The starting design was a 67-residue helical minibinder that lay against its target, thioredoxin, through its second and third helices.

Target sequence: MKFEQPDDIQLDGLAERLDGLEETWGNALEKNLIEMNLDPNLKHSVIFIDNLETRVFCCEECDHWRRVEIRVYNEIADRKMCEDCDENY

Starting binder sequence: NRLDELERVFERQLAALASAMSPDSAERFVRRYTQDFSFLARRGDLRRIEILLEFIEEAIEIARAQQ

The two are predicted to dock like this:
């Protein structure tokens, strides 16, 4: 099954909805894809995930969605997190 | 002990998902769903863990259909 991919405007809008949320990856995508009248099964598409993750990610330390520009790898915790969380190390 | 039962189901489902896709894709989905499980388990949200398992079942079905 092939998924029709959102365009850049739709991906940017989705990223804006996600930025700052404290929510699981699965639930956040399910809810916001439906609200934007997009296929919620996009959360299972590698292409969709790659496109979205150029914009936002879910911080593994605080569980907030954040912009990728503040994403860092923390060697002590051995995981990706936002700069705000990294500063606590 | 319901959380322990759900964790065993979660681990089994992740293994099934990982075997249905390329190693690179598997690593990415496993990482995301593990983060989601940890989020929900820390909060004791067993109902949402059950929903997470449904998302993983969907992913398995889609991955197998693409083979």
């Amino acid at each position: 099954m092939k998924f029709e991919q959102p365009d850049d405007i739709q991906l940017d809008g989705l990223a804006e909805r996600l930025d700052g949320l404290e929510e699981t990856w699965g639930n956040a995508l399910e809810k916001n894809l439906i609200e934007m009248n997009l296929d919620p099964n996009l959360k299972h598409s590698v292409i969709f995930i790659d496109n979205l993750e150029t914009r936002v990610f879910c911080c593994e330390e605080c569980d907030h969605w954040r912009r990728v520009e503040i994403r860092v790898y923390n060697e002590i915790a051995d995981r990706k997190m936002c700069e705000d969380c990294d500063e606590n190390y | 002990n319901r959380l322990d039962e759900l964790e065993r189901v979660f681990e089994r489902q992740l293994a099934a998902l990982a075997s249905a896709m390329s190693p690179d894709s598997a690593e990415r989905f496993v990482r995301r769903y593990t983060q989601d499980f940890s989020f929900l388990a820390r909060r004791g949200d067993l109902r949402r863990i059950e929903i997470l398992l449904e998302f993983i079942e969907e992913a398995i079905e889609i991955a197998r259909a693409q083979q």

All structures and binding outcomes here were computed, with no affinity measurements behind them.

Helix 2 set F29 against target H44, V46 and I49, hydrogen-bonded D36 to the backbone of target W25 and G26, and laid F39 across target E22, E23, T24 and D63. Its arginines paired with surrounding target carboxylates. Helix 3 rested F55 near target G26 and gathered E58, A59 and I62 around target H44. Each mutant was made by editing the best design so far.

## Mutant 1: R42G and A59S

Predicted binding for the R42G, A59S mutant was far weaker than for the starting design. Binder R42 had formed a salt bridge with target D63, and binder A59 had touched target H44. The mutant could not be placed reliably, so the lost charge and the added hydroxyl both remained suspects.

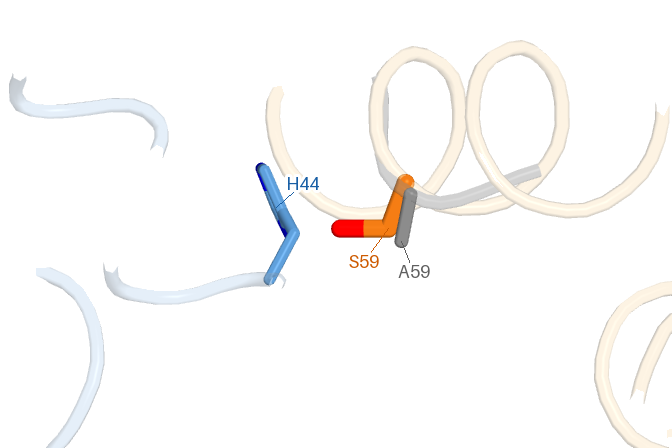
A59S laid onto the earlier pose beside target H44, with the old side chain gray, the new one orange and the target blue. Each close-up shows one of several predicted models, with close polar atoms joined by dashes; the text goes by what most predictions agree on, which may be fewer bonds.

## Mutant 2: R28Y and D36L

The R28Y, D36L mutant was modelled as a severely compromised binder, and no dependable pose emerged. Binder R28 had paired with target D50 and E53, while binder D36 had hydrogen-bonded to the target backbone. Tyrosine lacks the charge and a leucine side chain cannot accept hydrogen bonds, so either edit could have hurt.

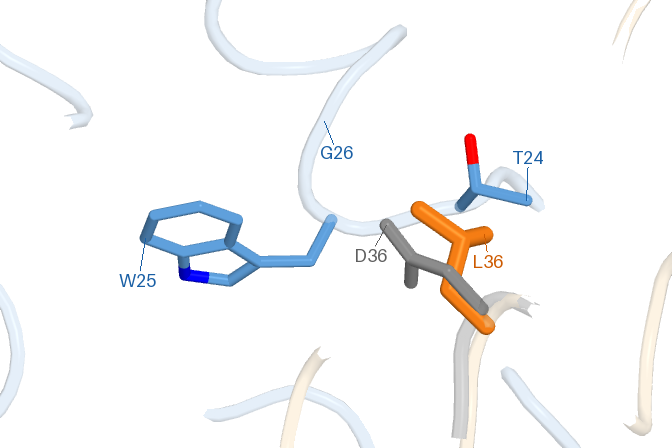
D36L superimposed on the earlier pose, with target T24, W25 and G26.

## Mutant 3: F39T and L40Y

Bearing F39T and L40Y, the binder was predicted to bind much less strongly. Its pose changed, and T39 kept none of the phenylalanine's contacts. Where binder L40 had touched target T24, Y40 met and hydrogen-bonded to target E60. Losing the broad ring at 39 may have unseated helix 2.

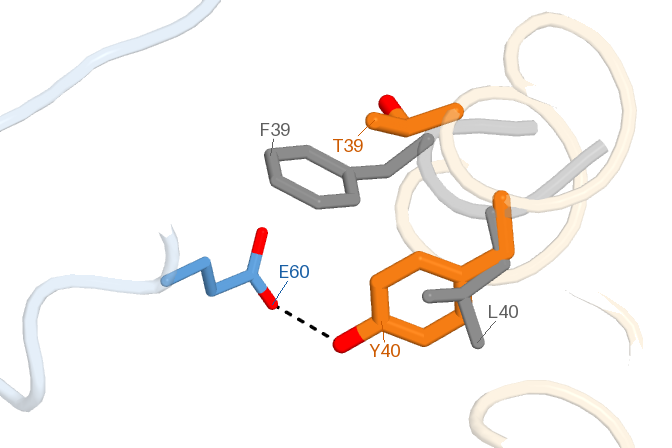
F39T and L40Y near target E60, with the old binder laid onto the new pose.

## Mutant 4: R28K and R31Q

Computed binding strength for the R28K, R31Q mutant was higher than for the start, and both edits were carried forward. Binder K28 kept the salt bridge to target D50, gave up target E53 and leaned on target V46. Binder Q31 let go of target E60.

Elsewhere, binder Q66 settled against target M1, while binder Y33 and Q35 lost hydrogen bonds to target H44 and C59, and binder F55 left target N27. These contacts did not readily explain the gain.

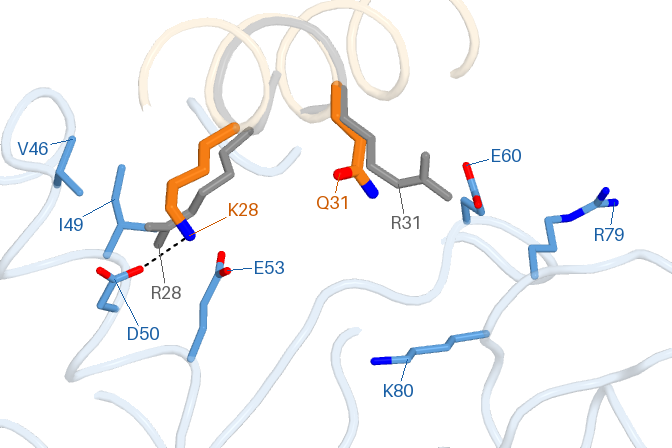
R28K and R31Q, with target residues including V46, D50, E53 and E60.

## Mutant 5: F29Y and R32Y

The F29Y, R32Y mutant behaved in the prediction as a poorer binder than the best design so far. In an altered pose, binder Y29 kept target V46 and I49 and hydrogen-bonded to target D50, but lost the phenylalanine's contacts with target W25 and H44. Binder Y32 lay against target W25 and I49, with a hydrogen bond replacing the salt bridge to target E53. The new hydroxyl at 29 may have drawn that ring out of place.

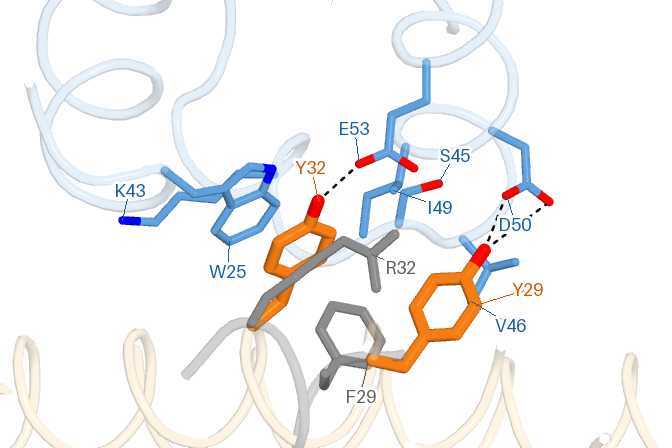
F29Y and R32Y among target residues including W25, V46, I49, D50 and E53.

## Mutant 6: R32Y and R48G

With R32Y and R48G, the binder was expected to bind more strongly, and it became the best design so far. Binder Y32 again kept target W25, added target I49 and hydrogen-bonded to target E53, plausibly suiting a hydrophobic patch with an acidic rim. Binder G48 gave up the salt bridge to target E23, while binder K28 gained target I49 and E53 and binder F55 regained target N27. This pointed toward F29Y as the trouble in mutant 5, although R48G clouded the comparison.

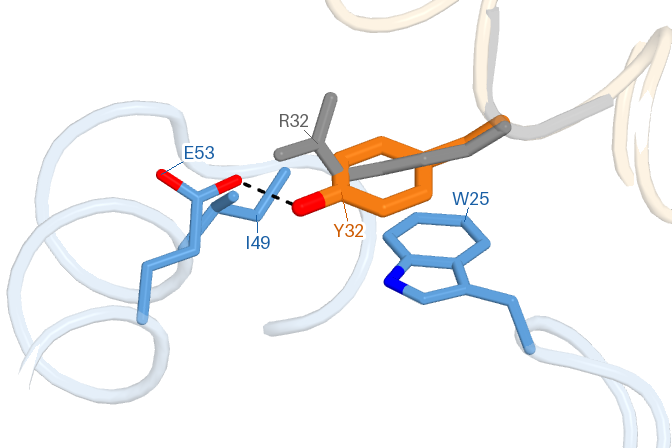
R32Y with target W25, I49 and E53.

## Mutant 7: Q35P and F39Y

Predicted affinity for the Q35P, F39Y mutant fell far below that of the best design so far. Binder Q35 had touched target E60 and hydrogen-bonded to the backbone of target C58, and binder F39 had covered its largely acidic patch. There was no trustworthy new pose to inspect. Proline probably disturbed helix 2, so tyrosine at 39 could not be judged separately.

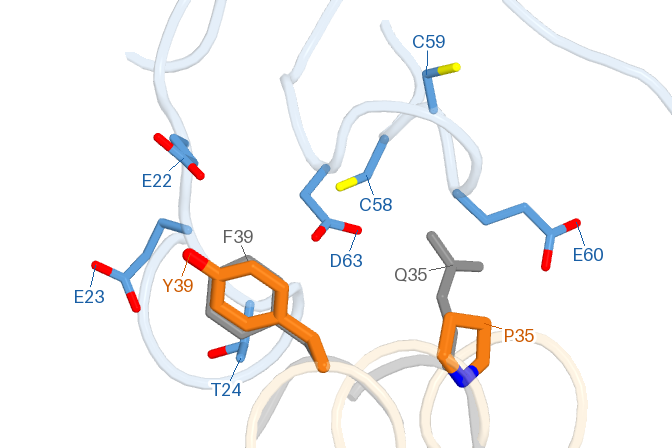
Q35P and F39Y laid onto the earlier pose, with target E22, E23, T24, C58, C59, E60 and D63.

## Mutant 8: F39S and A59E

The F39S, A59E mutant came out of the calculation as a much weaker binder. The pose shifted, and neither new side chain held a lasting contact. Serine presumably could not cover the surface that binder F39 had, and glutamate may have been too large for the alanine's place against target H44.

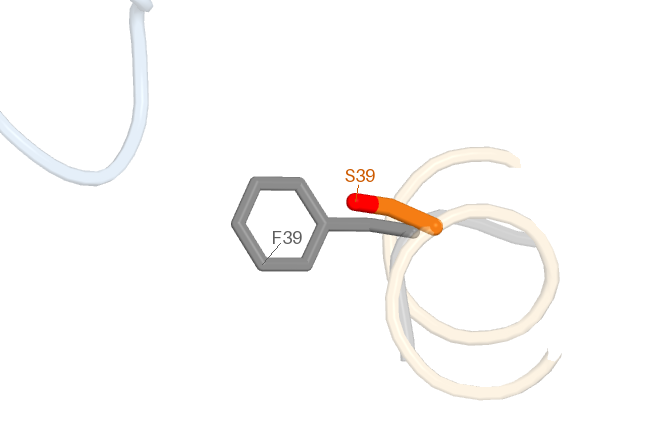
F39S with the old binder laid onto the new pose and no target residue near enough to draw.

## Mutant 9: Q35R and F39R

Carrying Q35R and F39R, the binder was predicted to hold the target far less tightly. Yet the new contacts looked reasonable. Binder R35 stayed on target E60, moved its backbone hydrogen bond from target C58 to C59 and paired with target D63. Binder R39 hydrogen-bonded to the backbone of target E22, E23 and D63, but missed target T24.

Meanwhile, binder R43 lost its salt bridges to target E22 and D63, and binder Y32 left target I49. The added arginines may have competed with one already serving this patch.

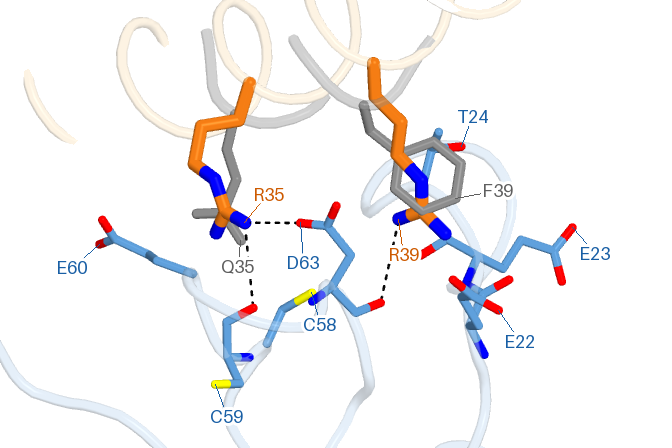
Q35R and F39R with target E22, E23, T24, C58, C59, E60 and D63.

## Mutant 10: F29W and F55R

Modelled binding for the F29W, F55R mutant was much weaker than for the best design so far. Binder F29 had spanned target W25, H44, V46 and I49, but tryptophan, perhaps too bulky, engaged only H44. Binder R55 traded aromatic packing for a salt bridge to target E30, bringing its positive charge close to target K43. Binder E58 also lost its hold on target K43 and H44.

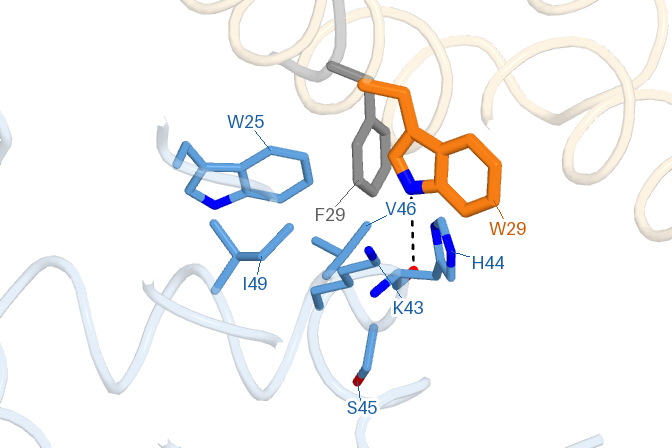
F29W with target W25, K43, H44, S45, V46 and I49.

## Mutant 11: S19A and L40Y

The S19A, L40Y mutant was computed to bind about as well as the best design so far, and neither edit was kept. Binder position 19, on helix 1, had no persistent target contact before or after. Binder Y40 rested on target T24 as leucine had and added a hydrogen bond to it, without evident benefit. That tolerance made F39T the likelier culprit in mutant 3.

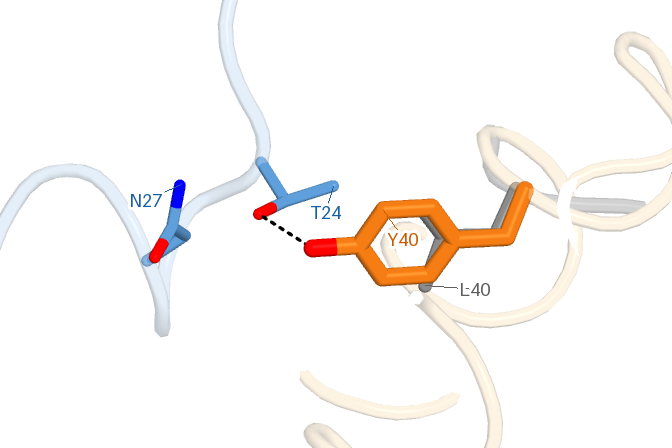
L40Y with target T24 and N27.

## Mutant 12: Y32F and R43N

With Y32F and R43N, the binder was expected to bind far less strongly. Binder F32 still lay on target W25 and I49 but had no hydroxyl for target E53. Binder N43 lost the arginine's salt bridges to target E22 and D63, and binder F39 slipped off target E23. Both edits removed partners for target carboxylates, and their costs could not be separated.

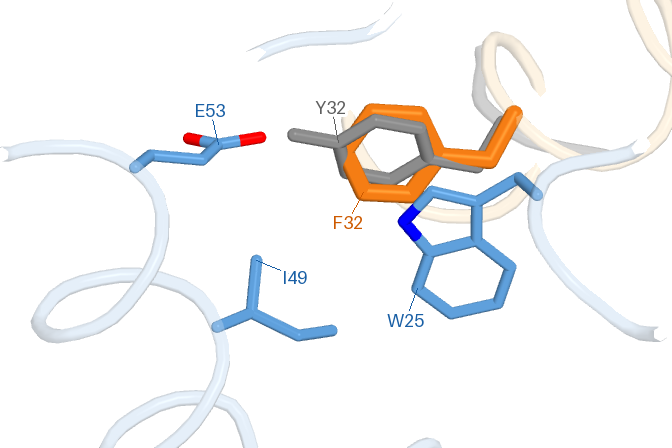
Y32F with target W25, I49 and E53.

## Mutant 13: L40Y and I62D

Predicted binding strength for the L40Y, I62D mutant was far below that of the best design so far. Binder Y40 met target T24 as in mutant 11, which implicated I62D. Binder I62 had nestled against target F3, N41 and H44, whereas aspartate only grazed F3 and H44. Binder E58 also lost target H44, and binder F55 lost target N27. A short, charged side chain seemed ill suited to this partly aromatic surface.

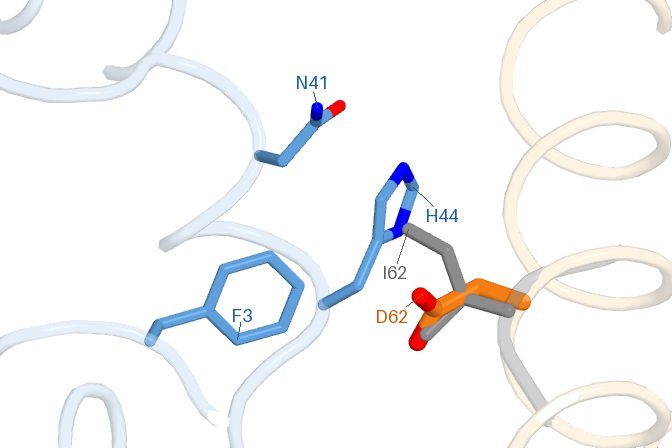
I62D with target F3, N41 and H44.

## Mutant 14: F29Y and A59G

The F29Y, A59G mutant was modelled as an improved binder, and both edits were carried forward. Binder Y29 left target V46 but kept W25, H44 and I49, and now hydrogen-bonded to the backbone of target K43, H44 and S45. Binder G59 only brushed target H44, and binder K28 and Y32 lost target I49.

Tyrosine at 29 thus sat quite differently than in mutant 5. Removing the alanine methyl may have helped it settle beside target H44, but neither edit was tested alone.

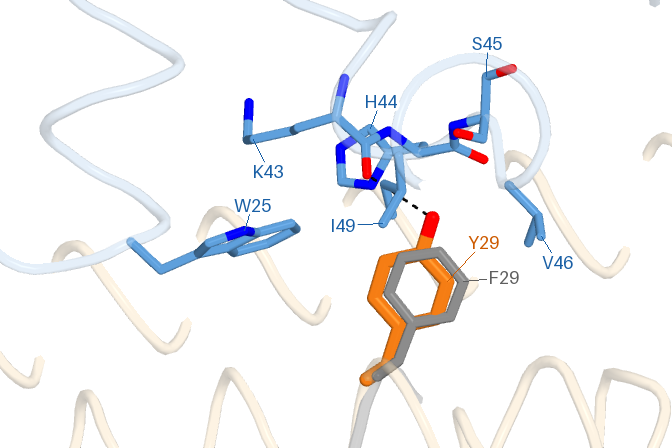
F29Y with target W25, K43, H44, S45, V46 and I49.

## Mutant 15: K28W and G59D

Bearing K28W and G59D, the binder was predicted to bind much more weakly. Its pose changed, and W28 replaced none of the lysine's contacts with target V46, D50 and E53. Binder D59 paired with target K2 instead of lying by target H44. Lost charge pairing at 28 and crowding at 59 were both plausible causes.

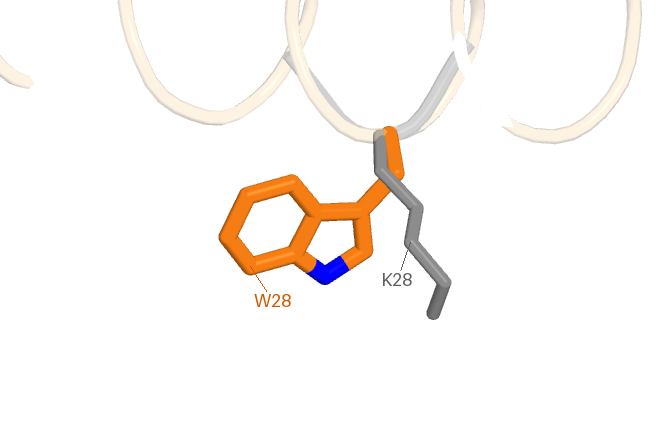
K28W with the old binder superimposed on the new pose and no target residue close enough to show.

## Mutant 16: K28R and G59A

Computed binding for the K28R, G59A mutant, which restored two starting residues, was weaker than for the best design so far. Binder R28 kept the salt bridges to target D50 and E53 but lost target V46. Binder A59 pressed on target H44 again, and binder Y32 regained target I49. The contacts gave no clear cause, though the result suggested a preference for lysine at 28, glycine at 59, or both.

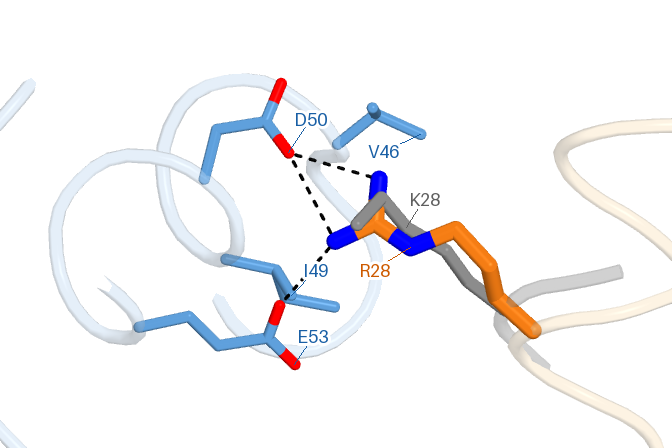
K28R with target V46, I49, D50 and E53.

## The final design and what the target wants

The best design overall was mutant 14, carrying R28K, F29Y, R31Q, R32Y, R48G and A59G. It was predicted to bind far better than the start, with a confidently modelled interface.

Final binder sequence: NRLDELERVFERQLAALASAMSPDSAEKYVQYYTQDFSFLARRGDLRGIEILLEFIEEGIEIARAQQ

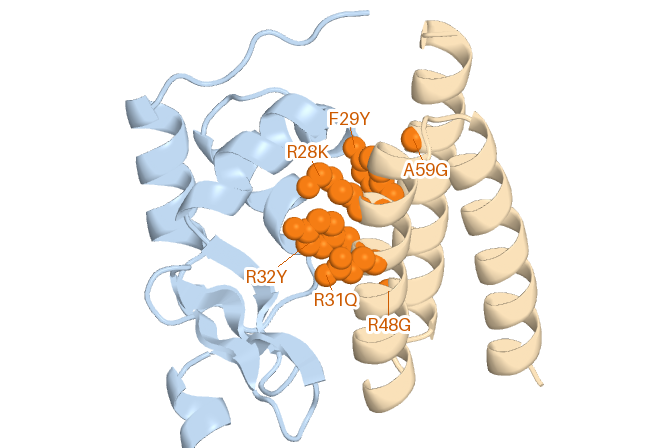
The final complex, with the target pale blue, the binder pale orange and the side chains that differ from the start as orange spheres.

The predictions favored an aromatic core with polar edges around target W25, H44 and I49, where binder Y29 reached the target backbone and binder Y32 reached target E53. On either side they favored positive charge, with binder K28 facing target D50 and E53, and binder R42 and R43 serving the patch at target E22 and D63. Binder D36 supplied hydrogen bonds to the target backbone, and every mutant that replaced binder F39 fared far worse. On helix 3, the favored arrangement was hydrophobic F55 and I62, acidic E58 beside target K43, and a very small residue at 59. The binder's salt bridges from 31 and 48 appeared dispensable, and position 40 accepted leucine or tyrosine.

Because the edits came in pairs, these preferences remained inferences. Within that limit, the predictions argued against large aromatics at binder position 28, tryptophan at 29, proline within helix 2, extra arginines at 35 and 39, and charge at 55, 59 or 62, even where an edit offered a new salt bridge.